# A minibinder against an HK97 gp10 family phage protein

The binder covers a long surface on an HK97 gp10 family phage protein from Bacillota: a helix near the N terminus, the exposed edge of a β-strand, and a largely hydrophobic face formed by helices toward the C terminus. It spans this surface with 67 residues arranged as two strands, a long loop and a helix.

Target sequence: MASKVFRTPVELKNYIQVLCDKAIKATVEEAKKQLTKCIDEQYYKDPEFYPNVYERTEAFLNSATGQLLSNNSAEIYIDVEGMHYKNNFNAMQVVTWASNSQHGANYYQTSTPDFWSTYIEWCNENLIELLKINLRKVGLKIK

Starting binder: MPEPSDSIIFTRDPETGRRRVILTGFRAEELAIEILRDAPASPALRAEVLREFREEDEAERRRLARR

Backbone model:
């Protein structure tokens, strides 16, 4: 039995912060994987996809990134700066078109829901519960 | 149990324009309450730490609102 009696504010505060940090990191990693899944399913595997405006690569598929902002907050984003296309085609434009499903021939908007709206929906439905699950995994009694 | 004060913010990074999701976790005070419910610490120590986390939560919320 870890018989730990907290005697100072710093000691107790650090204990709480370490647990929160661990849970947020796990949540960010899982949320990042879901963003990749949304990109893959709604953009790469869109049956109406027709890349005749630029040459598609896996740069966008691999662009989902997460990072901590603080012990209690984080961000998940599309790392456009790491996306490189032939002839320096504009990566931000690729993401902008994909966020409106405009990746059919000549910018045609496909009938597939776009990756970003799909990800927003998933986040609104799942992200908080995922955080709760990860808090429980580090030992917190969260309902 | 208090509702999580966390928020999910769908926004753009003001410096790069890239799309992002910001996840703020539960308020640190609310998590501390759950951890401290049966923690081996004096009532005075628990109260002091909770006050510190409350102050940090307020500061963090202000910081994230500006981003």
């Amino acid at each position: 039995m870890a018989s730990k009696v907290f005697r100072t504010p710093v000691e107790l505060k650090n204990y709480i912060q370490v647990l929160c940090d661990k849970a947020i990191k796990a949540t960010v990693e899982e949320a990042k994987k879901q963003l990749t899944k949304c990109i893959d399913e709604q953009y790469y595997k869109d049956p109406e996809f027709y890349p005749n405006v630029y040459e598609r690569t896996e740069a966008f598929l691999n662009s989902a990134t997460g990072q901590l902002l603080s012990n209690n907050s984080a961000e998940i984003y599309i790392d456009v700066e790491g996306m490189h296309y032939k002839n320096n085609f504009n990566a931000m434009q690729v993401v902008t078109w994909a966020s409106n499903s405009q990746h059919g021939a000549n910018y045609y908007q496909t009938s597939t829901p776009d990756f970003w709206s799909t990800y927003i929906e998933w986040c609104n439905e799942n992200l908080i519960e995922l955080l709760k699950i990860n808090l429980r995994k580090v030992g917190l009694k969260i309902k | 149990m208090p509702e999580p004060s966390d928020s999910i913010i769908f926004t753009r990074d003001p410096e790069t324009g890239r799309r992002r999701v910001i996840l703020t976790g539960f308020r640190a005070e609310e998590l501390a309450i759950e951890i401290l419910r049966d923690a081996p610490a004096s009532p005075a120590l628990r109260a002091e730490v909770l006050r510190e986390f409350r102050e940090e939560d307020e500061a963090e919320r202000r910081r994230l609102a500006r981003r």

Every structure here is a prediction, and every binding outcome is inferred from those models rather than measured. Each mutant is made from, and compared with, the working design, meaning the best binder so far. Replacements always refer to binder residues.

## 1. R19W/V21F/E34Y

Binder R19 hydrogen-bonds to target S99 and lies against W116. In the second strand, V21 pairs its backbone with target I76 and touches W116 and Y119, while loop residue E34 meets target I142. The mutant is predicted to bind more weakly and is dropped. It cannot be placed reliably, so contacts offer no explanation, though larger rings may crowd target W116.

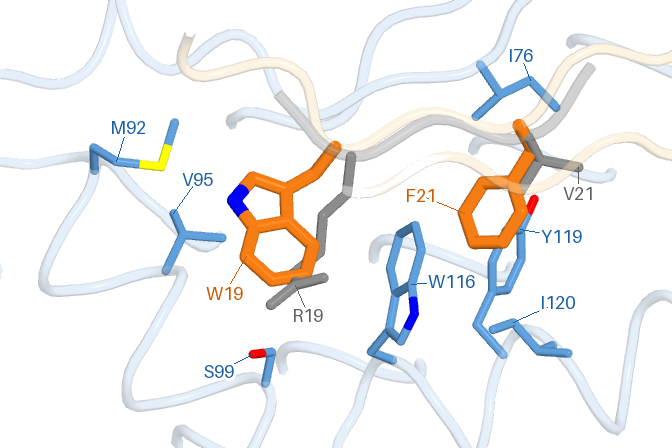
R19W and V21F near target I76, S99, W116 and Y119, with old side chains gray, new ones orange and target residues blue. Dashes in these pictures mark polar contacts in a single prediction; the text follows the consensus of the predictions, so the two can differ.

## 2. F10M/F26A/F53D

F10, in the first strand, rests on target I120, C123 and N124. Loop residue F26 touches target K132 and L135, with a backbone hydrogen bond to N72, and helix residue F53 covers target K13, I16 and Q17. These replacements are predicted to weaken binding and are discarded. No dependable pose emerges. Lost aromatic packing is a plausible cause, but no single replacement can be blamed.

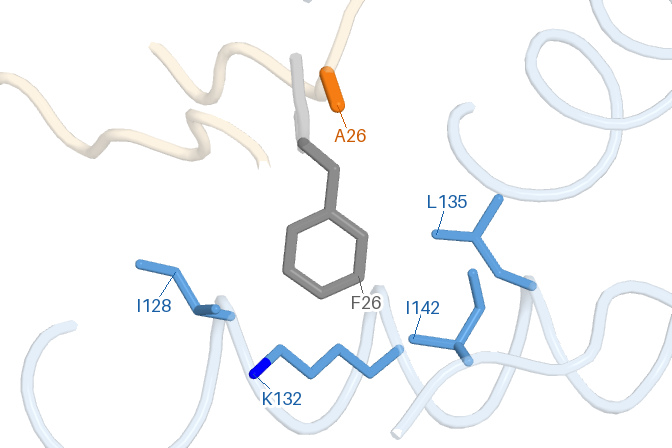
F26A beside target I128, K132, L135 and I142.

## 3. R67E

The binder's last residue, R67, has no lasting contact with the target. Reversing its charge leaves predicted binding about the same, so the starting design stays. The glutamate also remains free, which probably explains the indifference.

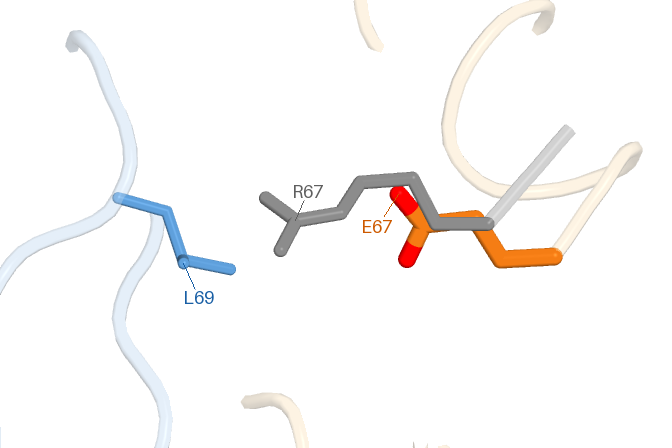
R67E with target L69.

## 4. T16N/R20H/E48W

Loop residue T16 grazes target E81 and M92. R20, in the second strand, forms a salt bridge with target E75 and leans on Y77, and helix residue E48 touches target P9. The mutant underperforms in silico and is set aside. Its placement is uncertain. Histidine, shorter than arginine and mostly uncharged, may lose the salt bridge, although the other replacements could contribute.

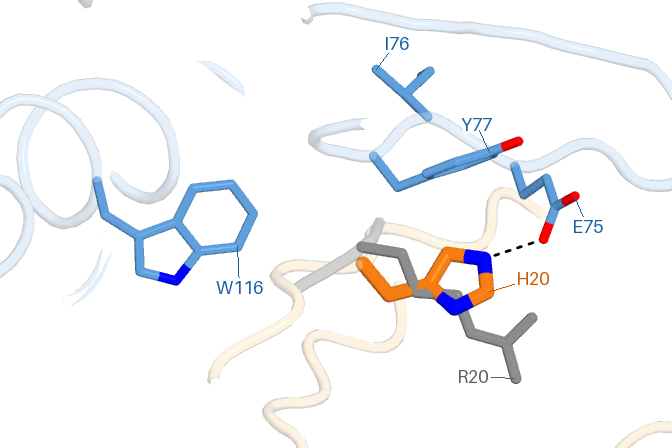
R20H near target E75, I76, Y77 and W116.

## 5. T16S/A41P/E48M

T16 again starts at the edge of target E81 and M92, loop residue A41 brushes target F6 and L12, and E48 rests on target P9. The set is predicted to be harmless, but is not kept. Methionine preserves the P9 contact, suggesting that no charge is needed there. Binder L31 gains target I16, while binder P40 loses target F6 and binder L45 loses target R7.

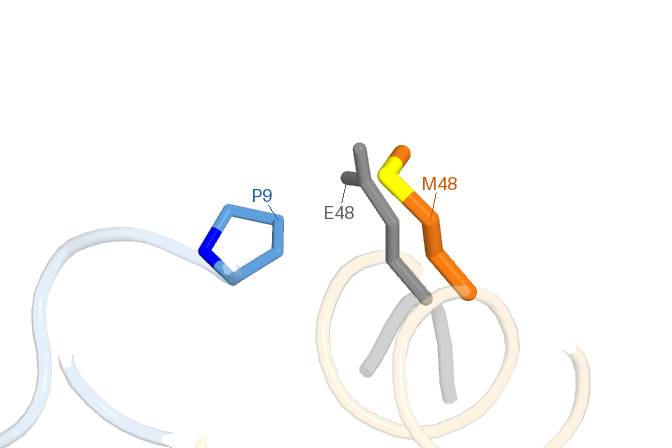
E48M against target P9.

## 6. L45M

Helix residue L45 nestles among target F6, R7, T8, P9 and L12. Predicted binding holds level, and leucine stays. Methionine reaches all of these except R7, so another flexible hydrophobic side chain seems adequate, even though binder P40 loses its packing and backbone bond with target F6.

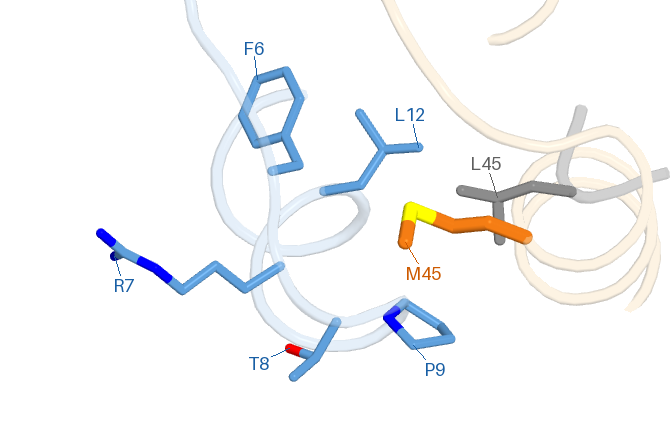
L45M among target F6, R7, T8, P9 and L12.

## 7. D6E/E52K/L64F

Helix residue E52 forms a salt bridge with target K13, whereas binder D6 in a loop and L64 late in the helix make no consistent contact. The mutant matches the working design in silico and is not adopted. K52 still lies against target K13, and F64 skims target L69 and S73. Elsewhere, binder M1 and F26 gain packing as G25 and P40 lose backbone bonds. The salt bridge appears dispensable in this combination.

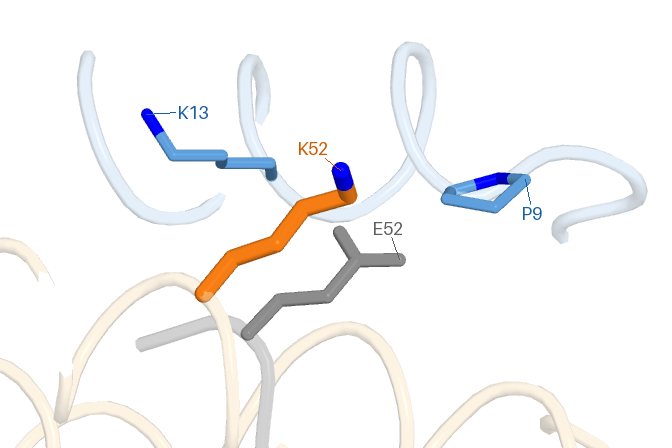
E52K beside target P9 and K13.

## 8. R67K

This replacement keeps the positive charge of the unengaged terminal R67. No change in binding is predicted, and arginine is retained. Lysine finds no partner either, consistent with a position outside the interface.

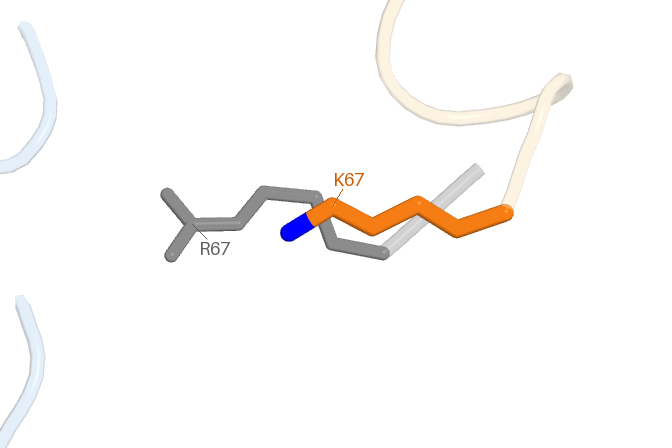
R67K with the old binder overlaid on the new pose and no target residue close enough to draw.

## 9. E60D

Helix residue E60 makes only glancing contact with target S73. Shortening it is predicted to be neutral, so the working design stands. Aspartate lightly touches target S70 and N71 instead, apparently trading one marginal contact for another.

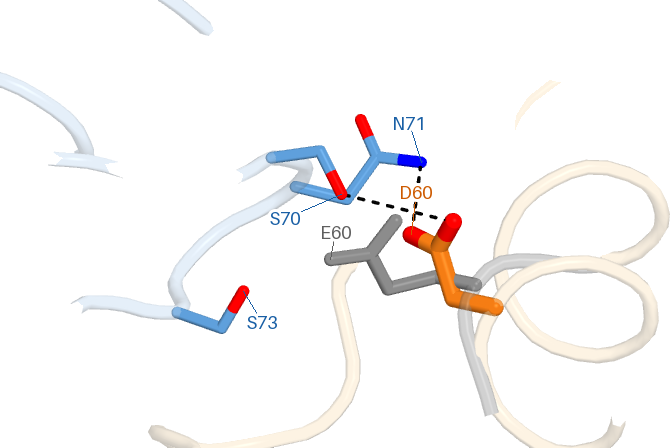
E60D near target S70, N71 and S73.

## 10. I35G

In the long loop, I35 sits against target Y15, I16 and L140. Removing its side chain is predicted to strengthen binding, and this mutant becomes the working design. G35 makes a backbone-to-backbone hydrogen bond with target K141, and binder L23 gains contact with target I24. Glycine allows backbone angles that isoleucine disfavors, which may let the loop settle along the target's C-terminal tail.

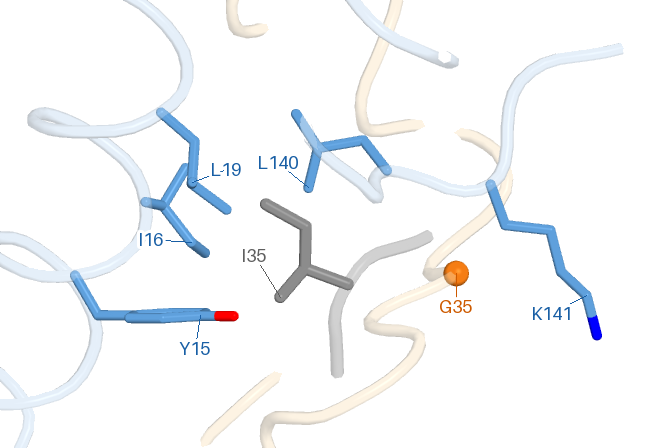
I35G with target Y15, I16, L140 and K141.

## 11. F10A/E30K/L64G

F10 covers target I120, C123 and N124. Loop residue E30 skirts target I128, L131, K132, L135 and I142, and L64 now grazes target S73. Modelled binding is essentially unchanged, so I35G alone carries forward. A10 keeps only target I120, while K30 and G64 have no stable partners. Binder R19 gains a backbone bond to target I78 and packing with S99, and binder L36 reaches target Y15, perhaps offsetting the lost ring.

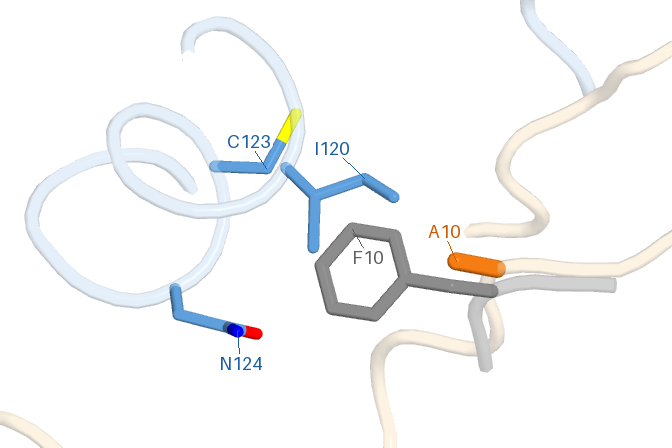
F10A facing target I120, C123 and N124.

## 12. S5L/I33Q/P40K

All three positions are in loops. S5 touches target I128, I33 is unengaged, and P40 meets target K4 while pairing its backbone with F6. The replacements are predicted to be harmless and are not retained. L5 loses the target, Q33 brushes target K143, and K40 lies against target V5. The bond to target F6 survives, probably because it uses only main-chain atoms.

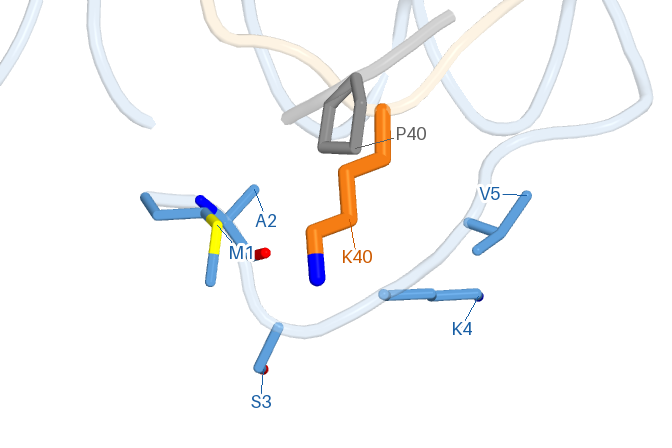
P40K beside target S3, K4 and V5.

## 13. I8M/R20P/I33F

I8, in the first strand, contacts target L127 and I128, R20 engages target E75 and Y77, and I33 has no regular partner. This mutant is predicted to bind far more weakly and is rejected. Neither M8 nor F33 holds a contact, and P20 sits instead by target M92, V95 and W116. Binder R19 loses target S99 and W116, and binder F10 loses target N124. Proline removes the salt bridge and suits strands poorly, so it likely disturbs this region, though its effect is not isolated.

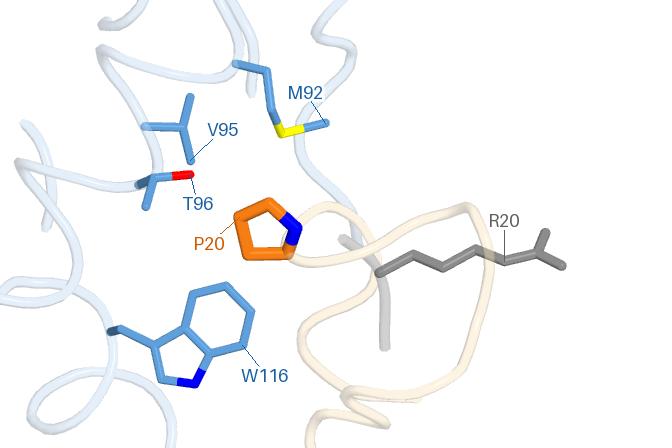
R20P near target M92, V95, T96 and W116, with the old binder overlaid on the new pose.

## 14. E29Y

Loop residue E29 makes no persistent contact. With tyrosine here, the binder performs about equally in silico, and glutamate stays. Y29 lies against target I16, Q17, C20 and N72 and hydrogen-bonds to the backbone of N71, while binder L36 gains target Y15. The contacts do not explain why these additions bring no benefit.

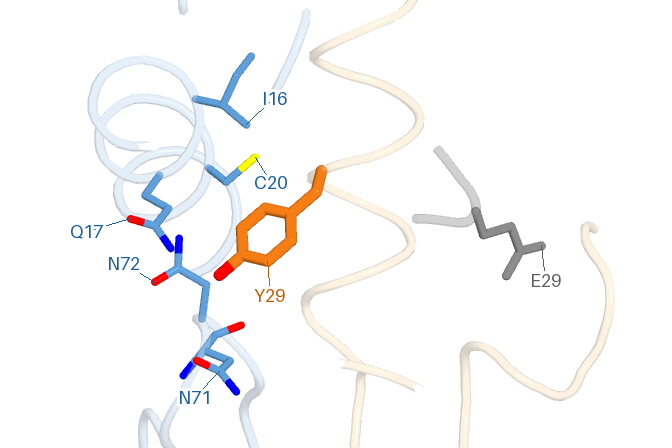
E29Y among target I16, Q17, C20, N71 and N72, with the old binder superimposed on the new pose.

## 15. D6K/E56D/E60Q

D6 has no settled partner. In the working design's helix, E56 forms a salt bridge with target K13 and a backbone hydrogen bond to N72, while E60 hydrogen-bonds to target S70 and S73 and touches N72. The mutant outperforms the working design in silico and takes its place.

K6 stays free, and D56 keeps the salt bridge. Q60 hydrogen-bonds to target S73 and the backbone of S70, and rests on N71. Binder T24 gains a hydrogen bond to target S73, and binder F26 gains target C20 and L135, although the new contacts seen with I35G disappear. Glutamine can both donate and accept hydrogen bonds, which may suit this polar turn, but the gain belongs to the replacements together.

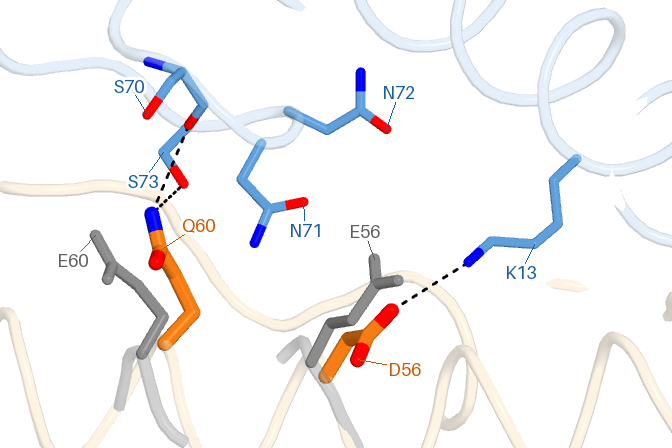
E60Q and E56D with target K13, S70, N71, N72 and S73.

## 16. E52M

E52 lies along target K13 and forms a salt bridge with it. Methionine makes little difference to predicted binding and is not adopted. It touches target P9 and K13, while binder L36 loses target L140 and binder P40 loses its bond to target F6. As with E52K, packing seems sufficient, perhaps because an acid remains at binder position 56.

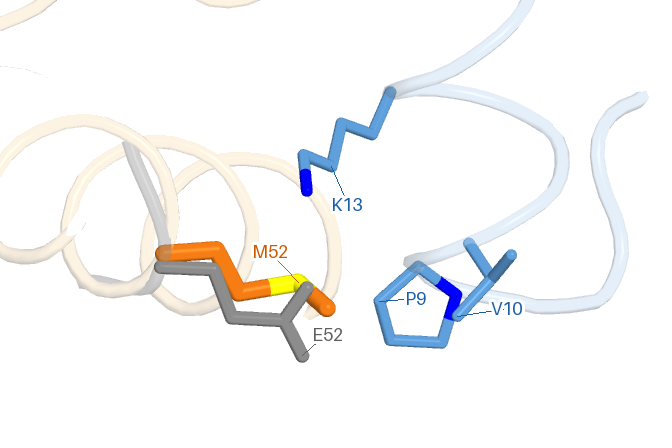
E52M near target P9, V10 and K13.

## 17. L64I

L64 only just reaches target S73. The mutant is predicted to bind about as tightly, leaving the working design unchanged. I64 holds no contact, and binder Q60 loses its bond to the backbone of target S70. Together with the phenylalanine and glycine variants, this suggests a peripheral position.

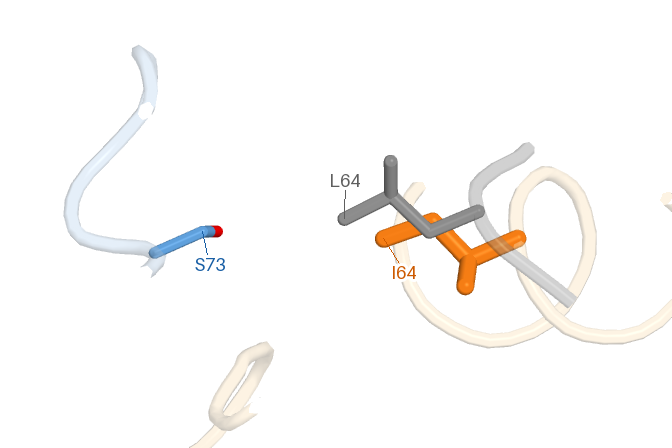
L64I beside target S73.

## The final design

The best design overall carries D6K/I35G/E56D/E60Q. It is predicted to bind far more tightly than the starting binder, and its interface is modelled with confidence.

Final binder: MPEPSKSIIFTRDPETGRRRVILTGFRAEELAIEGLRDAPASPALRAEVLREFREDDEAQRRRLARR

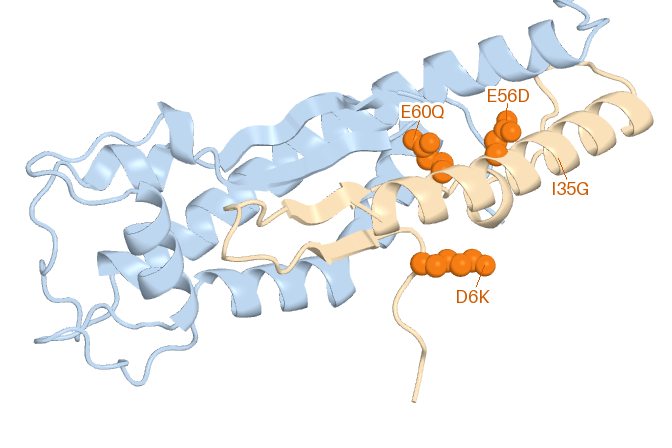
The final complex, with the target pale blue, the binder pale orange and side chains that differ from the start as orange spheres.

## What this target wants from a binder

The predictions favor an intact strand that pairs with target A74 and I76 through binder L23 and V21. Aliphatic side chains there and at I8 meet the target's hydrophobic helical face, while binder R19 reaches target S99 and W116 and binder R20 reaches target E75 and Y77. Aromatic F26 and F53 cover further helical surface, whereas F10 can shrink in at least one combination. Around target F6 and P9, either leucine or methionine serves at binder position 45.

The models also favor glycine at binder position 35 and, as a set, lysine at 6, aspartate at 56 facing target K13, and glutamine at 60 facing target S70 to S73. Binder positions 52, 64 and 67 tolerate varied side chains without predicted gain, and extra contacts alone, as at 29, need not help.

The predictions argue most strongly against proline at binder position 20. They also suggest caution with histidine there, bulky rings at 19 and 21, and removing the rings at 26 and 53, although each of these warnings comes from a mutant with several replacements.